Student: The target is DNA-directed RNA polymerase subunit omega from Polynucleobacter asymbioticus: MARITVEDCLKTIPNRFELVLAATYRARQLVQGHSPRVESRDKATVVALREVAAGVTDRDMLTKVPL

The starting minibinder is: GASFKEDAEDFADELKERTGMSDEAAEKLLKSIQKAIIDQAKKINGDDDEDDEEVIDKAYDKLLDDDDDDDFDEKFLKLGEIQLDAIRDVLKAQ

Computed backbone of the complex, before any changes:
Amino acid sequence: MARITVEDCLKTIPNRFELVLAATYRARQLVQGHSPRVESRDKATVVALREVAAGVTDRDMLTKVPL
Amino acid sequence: GASFKEDAEDFADELKERTGMSDEAAEKLLKSIQKAIIDQAKKINGDDDEDDEEVIDKAYDKLLDDDDDDDFDEKFLKLGEIQLDAIRDVLKAQ
């Protein structure tokens, strides 16, 4: 019974390509032991998306992706 | 919201600004990424004949509903890796 939808995430990162990249990299950080920014017992990919929907993870995440 | 095509064009503009790749390279890259992401999202949802835009949104919604099976995390993470690998390959070729 999630209250968060992809539409909520798109309000913070209004680009599906940017959203995928940002959320994926954030999920990697969480797997590597970085602290979540929201309280959740969900798996890392869901936590990353919940962070985006809450506005605590945003497009700035893309600047941290190593190219 | 914006169409999938508009999202791809905006993403290409950001890549050009950040990396300096040419318009031609960015356009070719985005077509490849778009196809690969759509193909992967269809694997997450199972086979269907839905619109490409809807397939991506449904993959996100399915993940967030947490009524999924065992390997959705791995398939979702692969979407980002596909994007990153493709970008790096183009940058190496320049």

Tutor: All the structures and outcomes we discuss are computed predictions, untested by experiment.

Student: My colleague thinks D7E weakens binding relative to the starting design. Is that true?

Tutor: No, predicted binding is comparable. Asp7, in the binder's first helix, forms a salt bridge with target Arg16 and hydrogen bonds involving the backbone around Asn15 and Arg16. The longer glutamate keeps the charge and these interactions, which probably explains the tie. The starting design remains the incumbent.

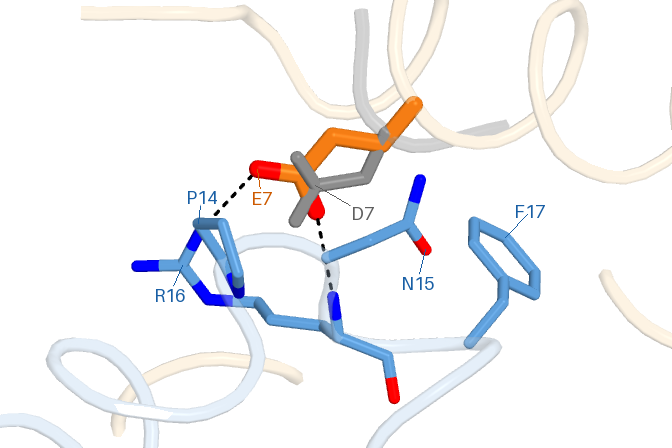
D7E beside target Asn15, Arg16 and Phe17, with the old side chain gray, the new one orange and target residues blue. Only one of the repeated predictions is pictured each time, with dashes for its possible hydrogen bonds; the text counts only contacts that most of the models share.

Student: Does I37M compromise binding?

Tutor: No, it is predicted to match the incumbent, which stays. Ile37 in helix 2 rests against target Phe17, and so does methionine. Either hydrophobic side chain seems adequate beside that ring.

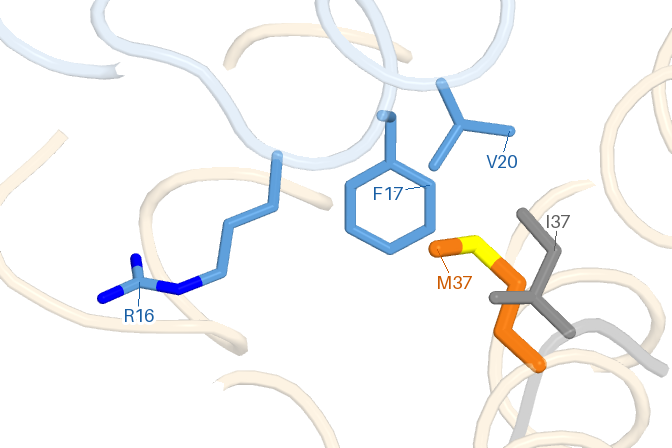
I37M with target Arg16, Phe17 and Val20.

Student: Does R88Q help or hurt?

Tutor: Neither, in the prediction, so it is not kept. Arg88 in helix 4 hydrogen-bonds to the backbone of target Pro66, whereas glutamine only grazes that residue. Binder Leu91 gains contact with target Leu67, perhaps offsetting the loss.

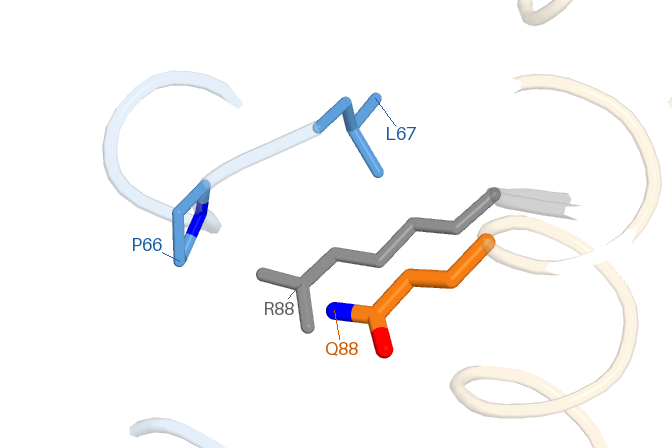
R88Q with target Pro66 and Leu67.

Student: How does I56D compare with the incumbent?

Tutor: It probably matches it, and the incumbent stands. Ile56 in helix 3 only brushes target Arg16, and aspartate makes no lasting contact. An acid near that arginine might sound attractive, but no salt bridge forms from here.

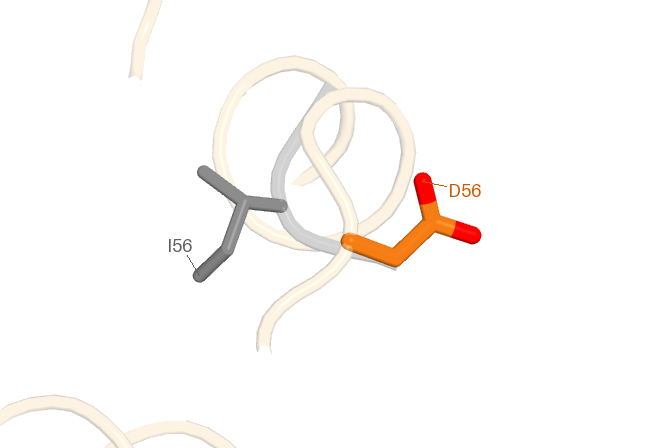
I56D, with the old binder laid onto the new pose and no target residue close enough to draw.

Student: What does G80D do to binding?

Tutor: Predicted binding becomes weaker, so it is dropped. Gly80 in helix 4 lies lightly against target Val20, Leu21 and Thr24. With aspartate, which just grazes target Arg28, the pose shifts and binder Asp7 loses its salt bridge to target Arg16. I infer that a larger, charged group fits poorly against this mostly nonpolar surface.

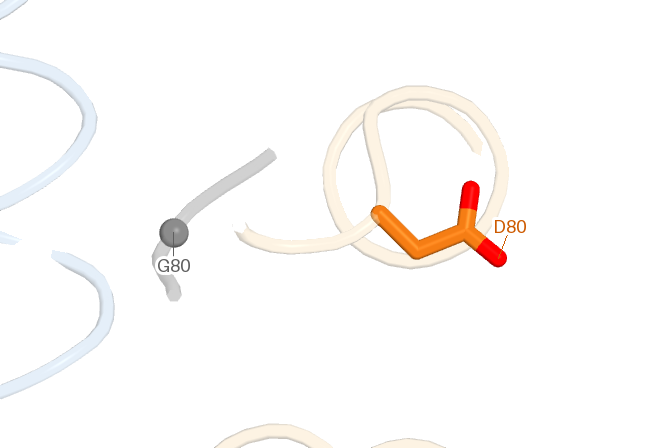
G80D, with the old binder laid onto the new pose and no target residue near enough to show.

Student: Is my colleague right that D7Y binds more poorly than the incumbent?

Tutor: Yes, it is predicted to be far worse and is discarded. Tyrosine replaces the carboxylate that pairs with target Arg16 with a bulky, neutral ring. No reliable pose emerges, so I cannot describe new contacts, and either bulk or lost charge could be responsible.

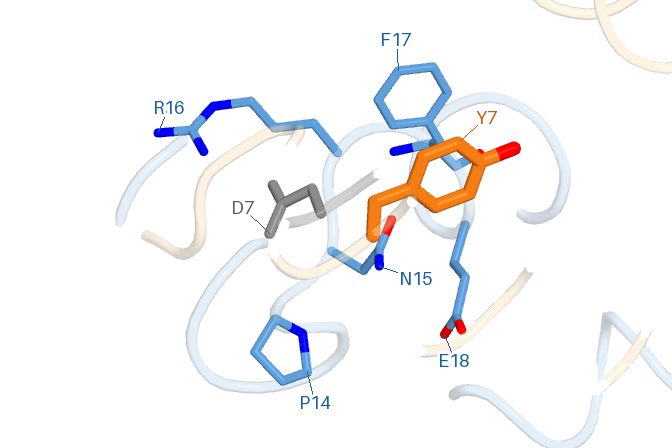
D7Y laid onto the earlier design's pose, with target Asn15, Arg16, Phe17 and Glu18.

Student: Is binding compromised by R88K?

Tutor: No, the prediction is level, and Arg88 stays. Lysine keeps the positive charge but loses the hydrogen bond to target Pro66, while binder Leu91 again picks up target Leu67. As with glutamine, that bond looks dispensable.

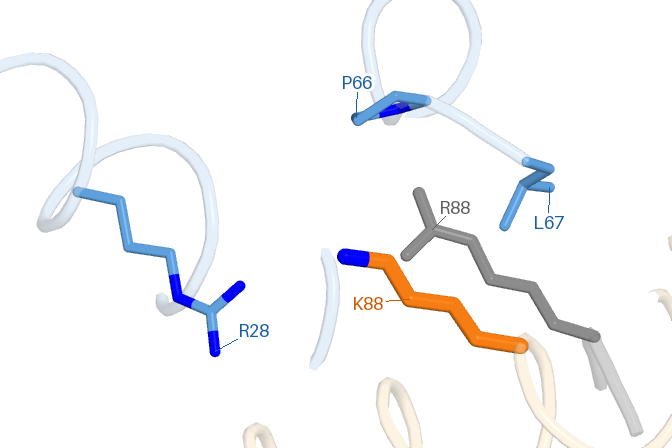
R88K with target Arg28, Pro66 and Leu67.

Student: Would E53M help or hurt?

Tutor: It is predicted to help, and this candidate becomes the incumbent. Neither glutamate nor methionine at this helix 3 position touches the target steadily. Elsewhere, binder Leu64 gains contact with target Arg16 and binder Asp67 with target Val6, while some packing on target Phe17 disappears. The effect may be indirect, as the contacts do not clearly explain it.

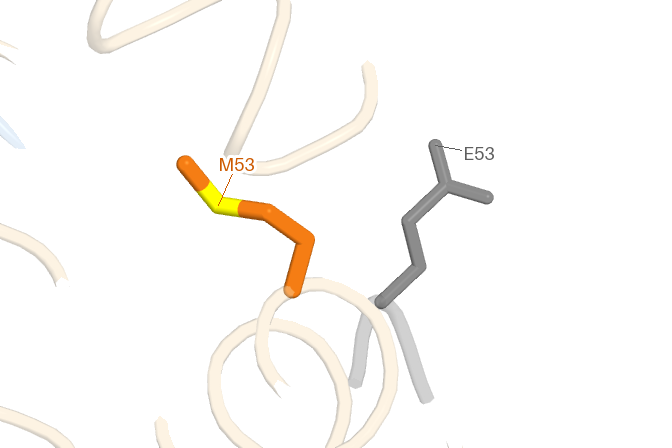
E53M, with the old binder laid onto the new pose and no target residue within drawing range.

Student: How do you rate D61Q against this new incumbent?

Tutor: It probably underperforms, so we leave it. In the incumbent, Asp61 of helix 3 forms a salt bridge with target Arg16. Neutral glutamine gives that up and only skims target Val6, and binder Leu64 also loses the arginine. Negative charge seems useful here.

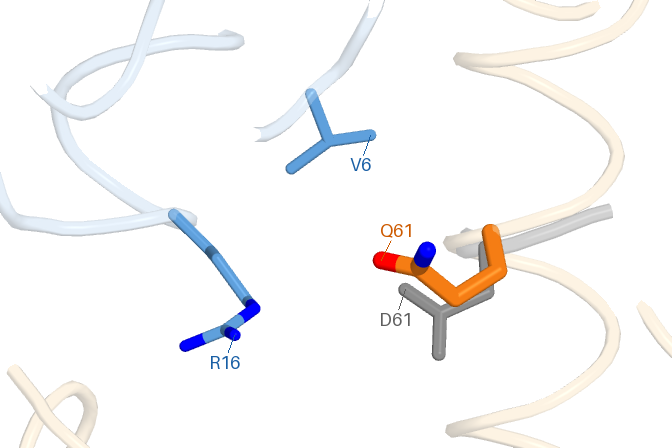
D61Q with target Val6 and Arg16, the old binder laid onto the new pose.

Student: What consequence does D61Y have?

Tutor: Modelled binding weakens, and Asp61 stays. Tyrosine packs against target Val6, but this apparently cannot make up for removing the acid beside target Arg16. Binder Asp67 also loses its hold on that valine.

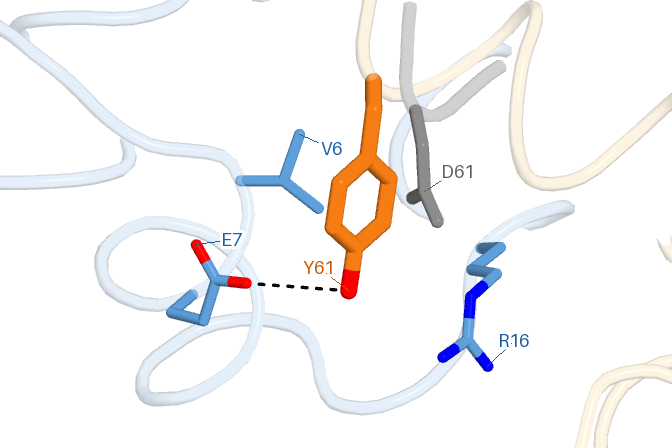
D61Y with target Val6, Glu7 and Arg16, the old binder laid onto the new pose.

Student: My colleague expects D7I to bind less well than the incumbent. What is your opinion?

Tutor: The prediction agrees, by a wide margin, so it is rejected. Isoleucine packs on target Asn15 and Phe17, but aspartate's hydrogen bonds and its salt bridge to target Arg16 are gone. Hydrophobic contact appears a poor substitute for those polar interactions.

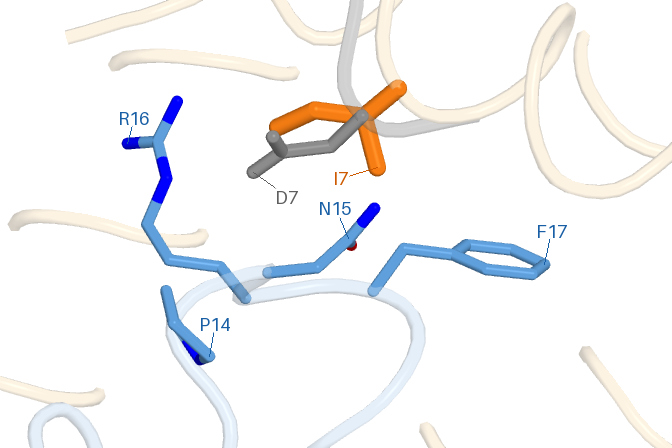
D7I with target Pro14, Asn15, Arg16 and Phe17.

Student: Does D57E compromise binding?

Tutor: Yes, predicted binding falls, and Asp57 is retained. Both acids at this helix 3 position form a salt bridge with target Arg16. With glutamate, however, binder Arg18 loses its hydrogen bond to the backbone of target Leu62, and binder Asp67 loses target Val6. Perhaps the extra length changes how the binder sits.

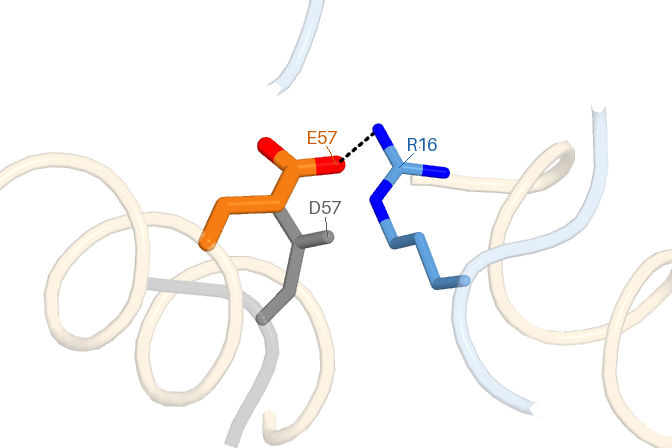
D57E with target Arg16, the old binder laid onto the new pose.

Student: Is L84R a help or a hindrance?

Tutor: A predicted help, and it joins E53M in the incumbent. Leu84 in helix 4 packs on target Leu21 and Arg28. Arginine instead reaches the target's tail, lying against Pro66 and hydrogen-bonding to its backbone, while binder Asp73 gains a hydrogen bond to target Thr45. These gains seem to outweigh bringing a positive charge close to target Arg28.

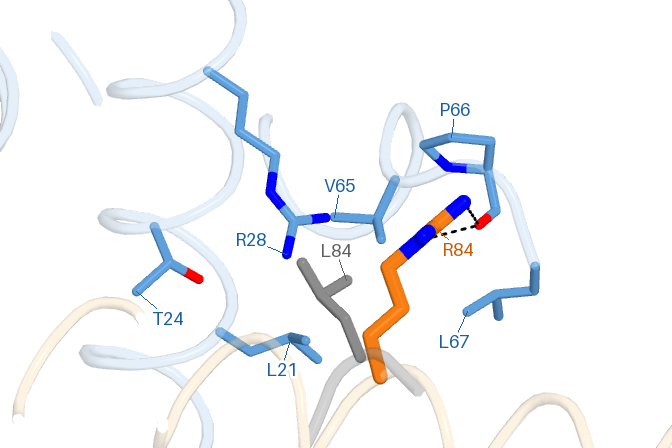
L84R with target Leu21, Arg28, Val65 and Pro66.

Student: How would you evaluate D67P?

Tutor: It probably outperforms the incumbent and is carried forward. Asp67, in the loop between helices 3 and 4, now touches target Ala2. Proline packs on target Ile4 instead, and binder Leu64 gains target Val20. Its ring offers a nonpolar surface and restricts the backbone, and either property could contribute.

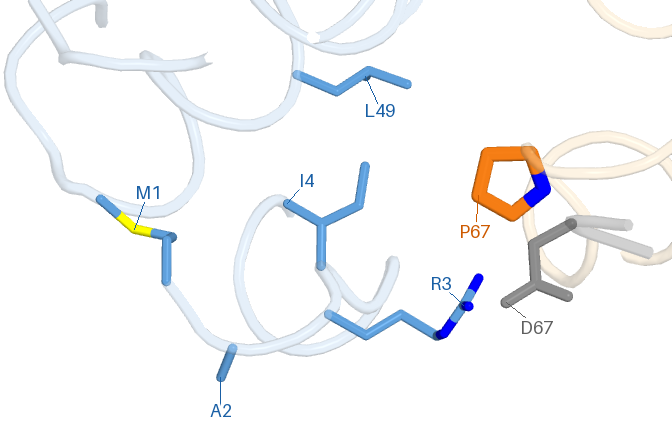
D67P with target Ala2, Arg3, Ile4 and Leu49.

Student: Is it true, as my colleague thinks, that D7V binds more poorly than the incumbent?

Tutor: Yes, that is the prediction, so Asp7 stays. Valine preserves the packing and backbone hydrogen bond with target Asn15, but loses the salt bridge and hydrogen bond to target Arg16. Of the replacements tried here, only glutamate holds level, which points to a need for an acid.

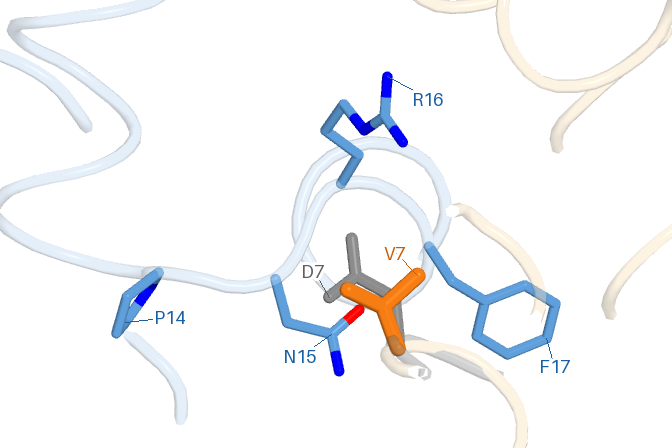
D7V with target Asn15, Arg16 and Phe17.

Student: Does D61Q compromise binding now that the incumbent carries Arg84 and Pro67?

Tutor: Yes, and the predicted loss is large, so it is rejected again. Glutamine trades the salt bridge with target Arg16 for packing on target Val6 and hydrogen bonds to the backbone of Ile4 and Val6. Binder Leu64 loses target Arg16 and Val20, and binder Asp68 loses its salt bridge to target Arg3. The new bonds apparently do not compensate.

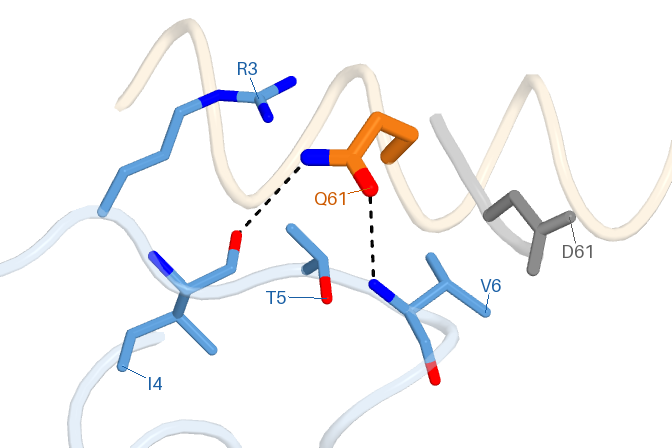
D61Q with target Arg3, Ile4, Thr5 and Val6, the old binder laid onto the new pose.

Student: And does D61E help or hurt?

Tutor: Neither, as modelled, so the incumbent is unchanged. Glutamate makes no steady target contact, and even binder Asp7 loses its salt bridge to target Arg16. The contacts do not explain the tie. Since glutamine and tyrosine do worse, negative charge in this region may matter more than the particular bridge from position 61.

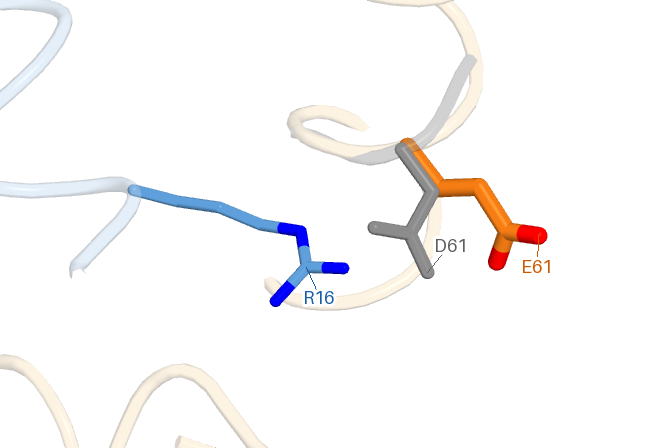
D61E with target Arg16.

Student: How does L64N fare against the incumbent?

Tutor: It probably underperforms by a long way and is not kept. Leu64 in helix 3 packs against target Val6, Arg16 and Val20. Asparagine instead touches target Arg3 and Ile4, hydrogen-bonding to the latter's backbone, and the salt bridges from binder Asp61 and Asp68 disappear. Leucine likely fills a hydrophobic patch that a polar amide cannot.

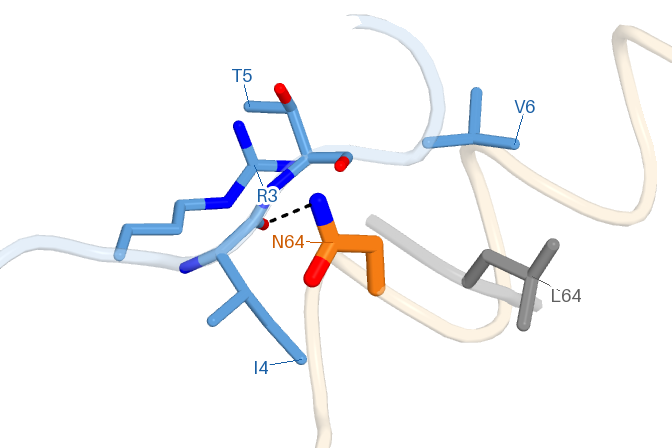
L64N with target Arg3, Ile4, Thr5 and Val6, the old binder laid onto the new pose.

Student: Which design is best overall?

Tutor: The one carrying E53M/D67P/L84R, predicted to be far better than the start, with a confidently modelled interface: GASFKEDAEDFADELKERTGMSDEAAEKLLKSIQKAIIDQAKKINGDDDEDDMEVIDKAYDKLLDDPDDDDFDEKFLKLGEIQRDAIRDVLKAQ

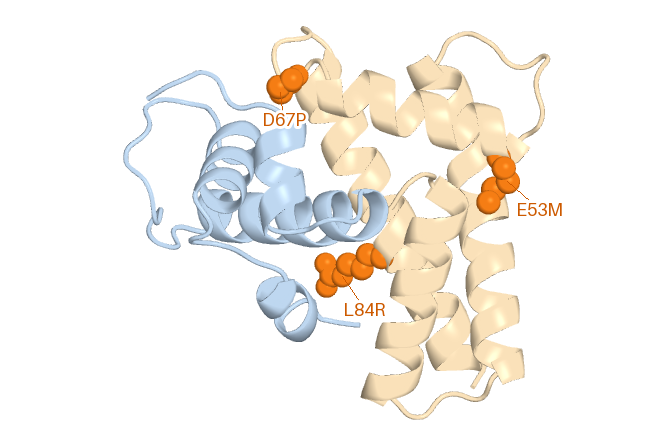
The final complex, with the target pale blue, the binder pale orange and the mutated side chains as orange spheres.

Student: What does this target want from a binder?

Tutor: The predictions favor acids around target Arg16, supplied by binder positions 7, 57 and 61. Glutamate is tolerated at 7 and 61, but 57 prefers aspartate. They also favor hydrophobic leucine at 64, against target Val6 and Val20, proline at 67 beside target Ile4, and arginine at 84 reaching target Pro66. Methionine at 53 helps without a direct contact.

In the model, binder Phe4, Phe11, Ile33 and Ile87 surround target Phe17, while binder Phe76 and Leu77 cover target Thr24 and Thr45, and binder Asp73 pairs with target Lys43, though no mutation probes these positions. Binder positions 37, 56 and 88 accept the changes tried. The predictions argue against neutral replacements at 7 or 61, a polar amide at 64, and aspartate in place of the binder's small Gly80.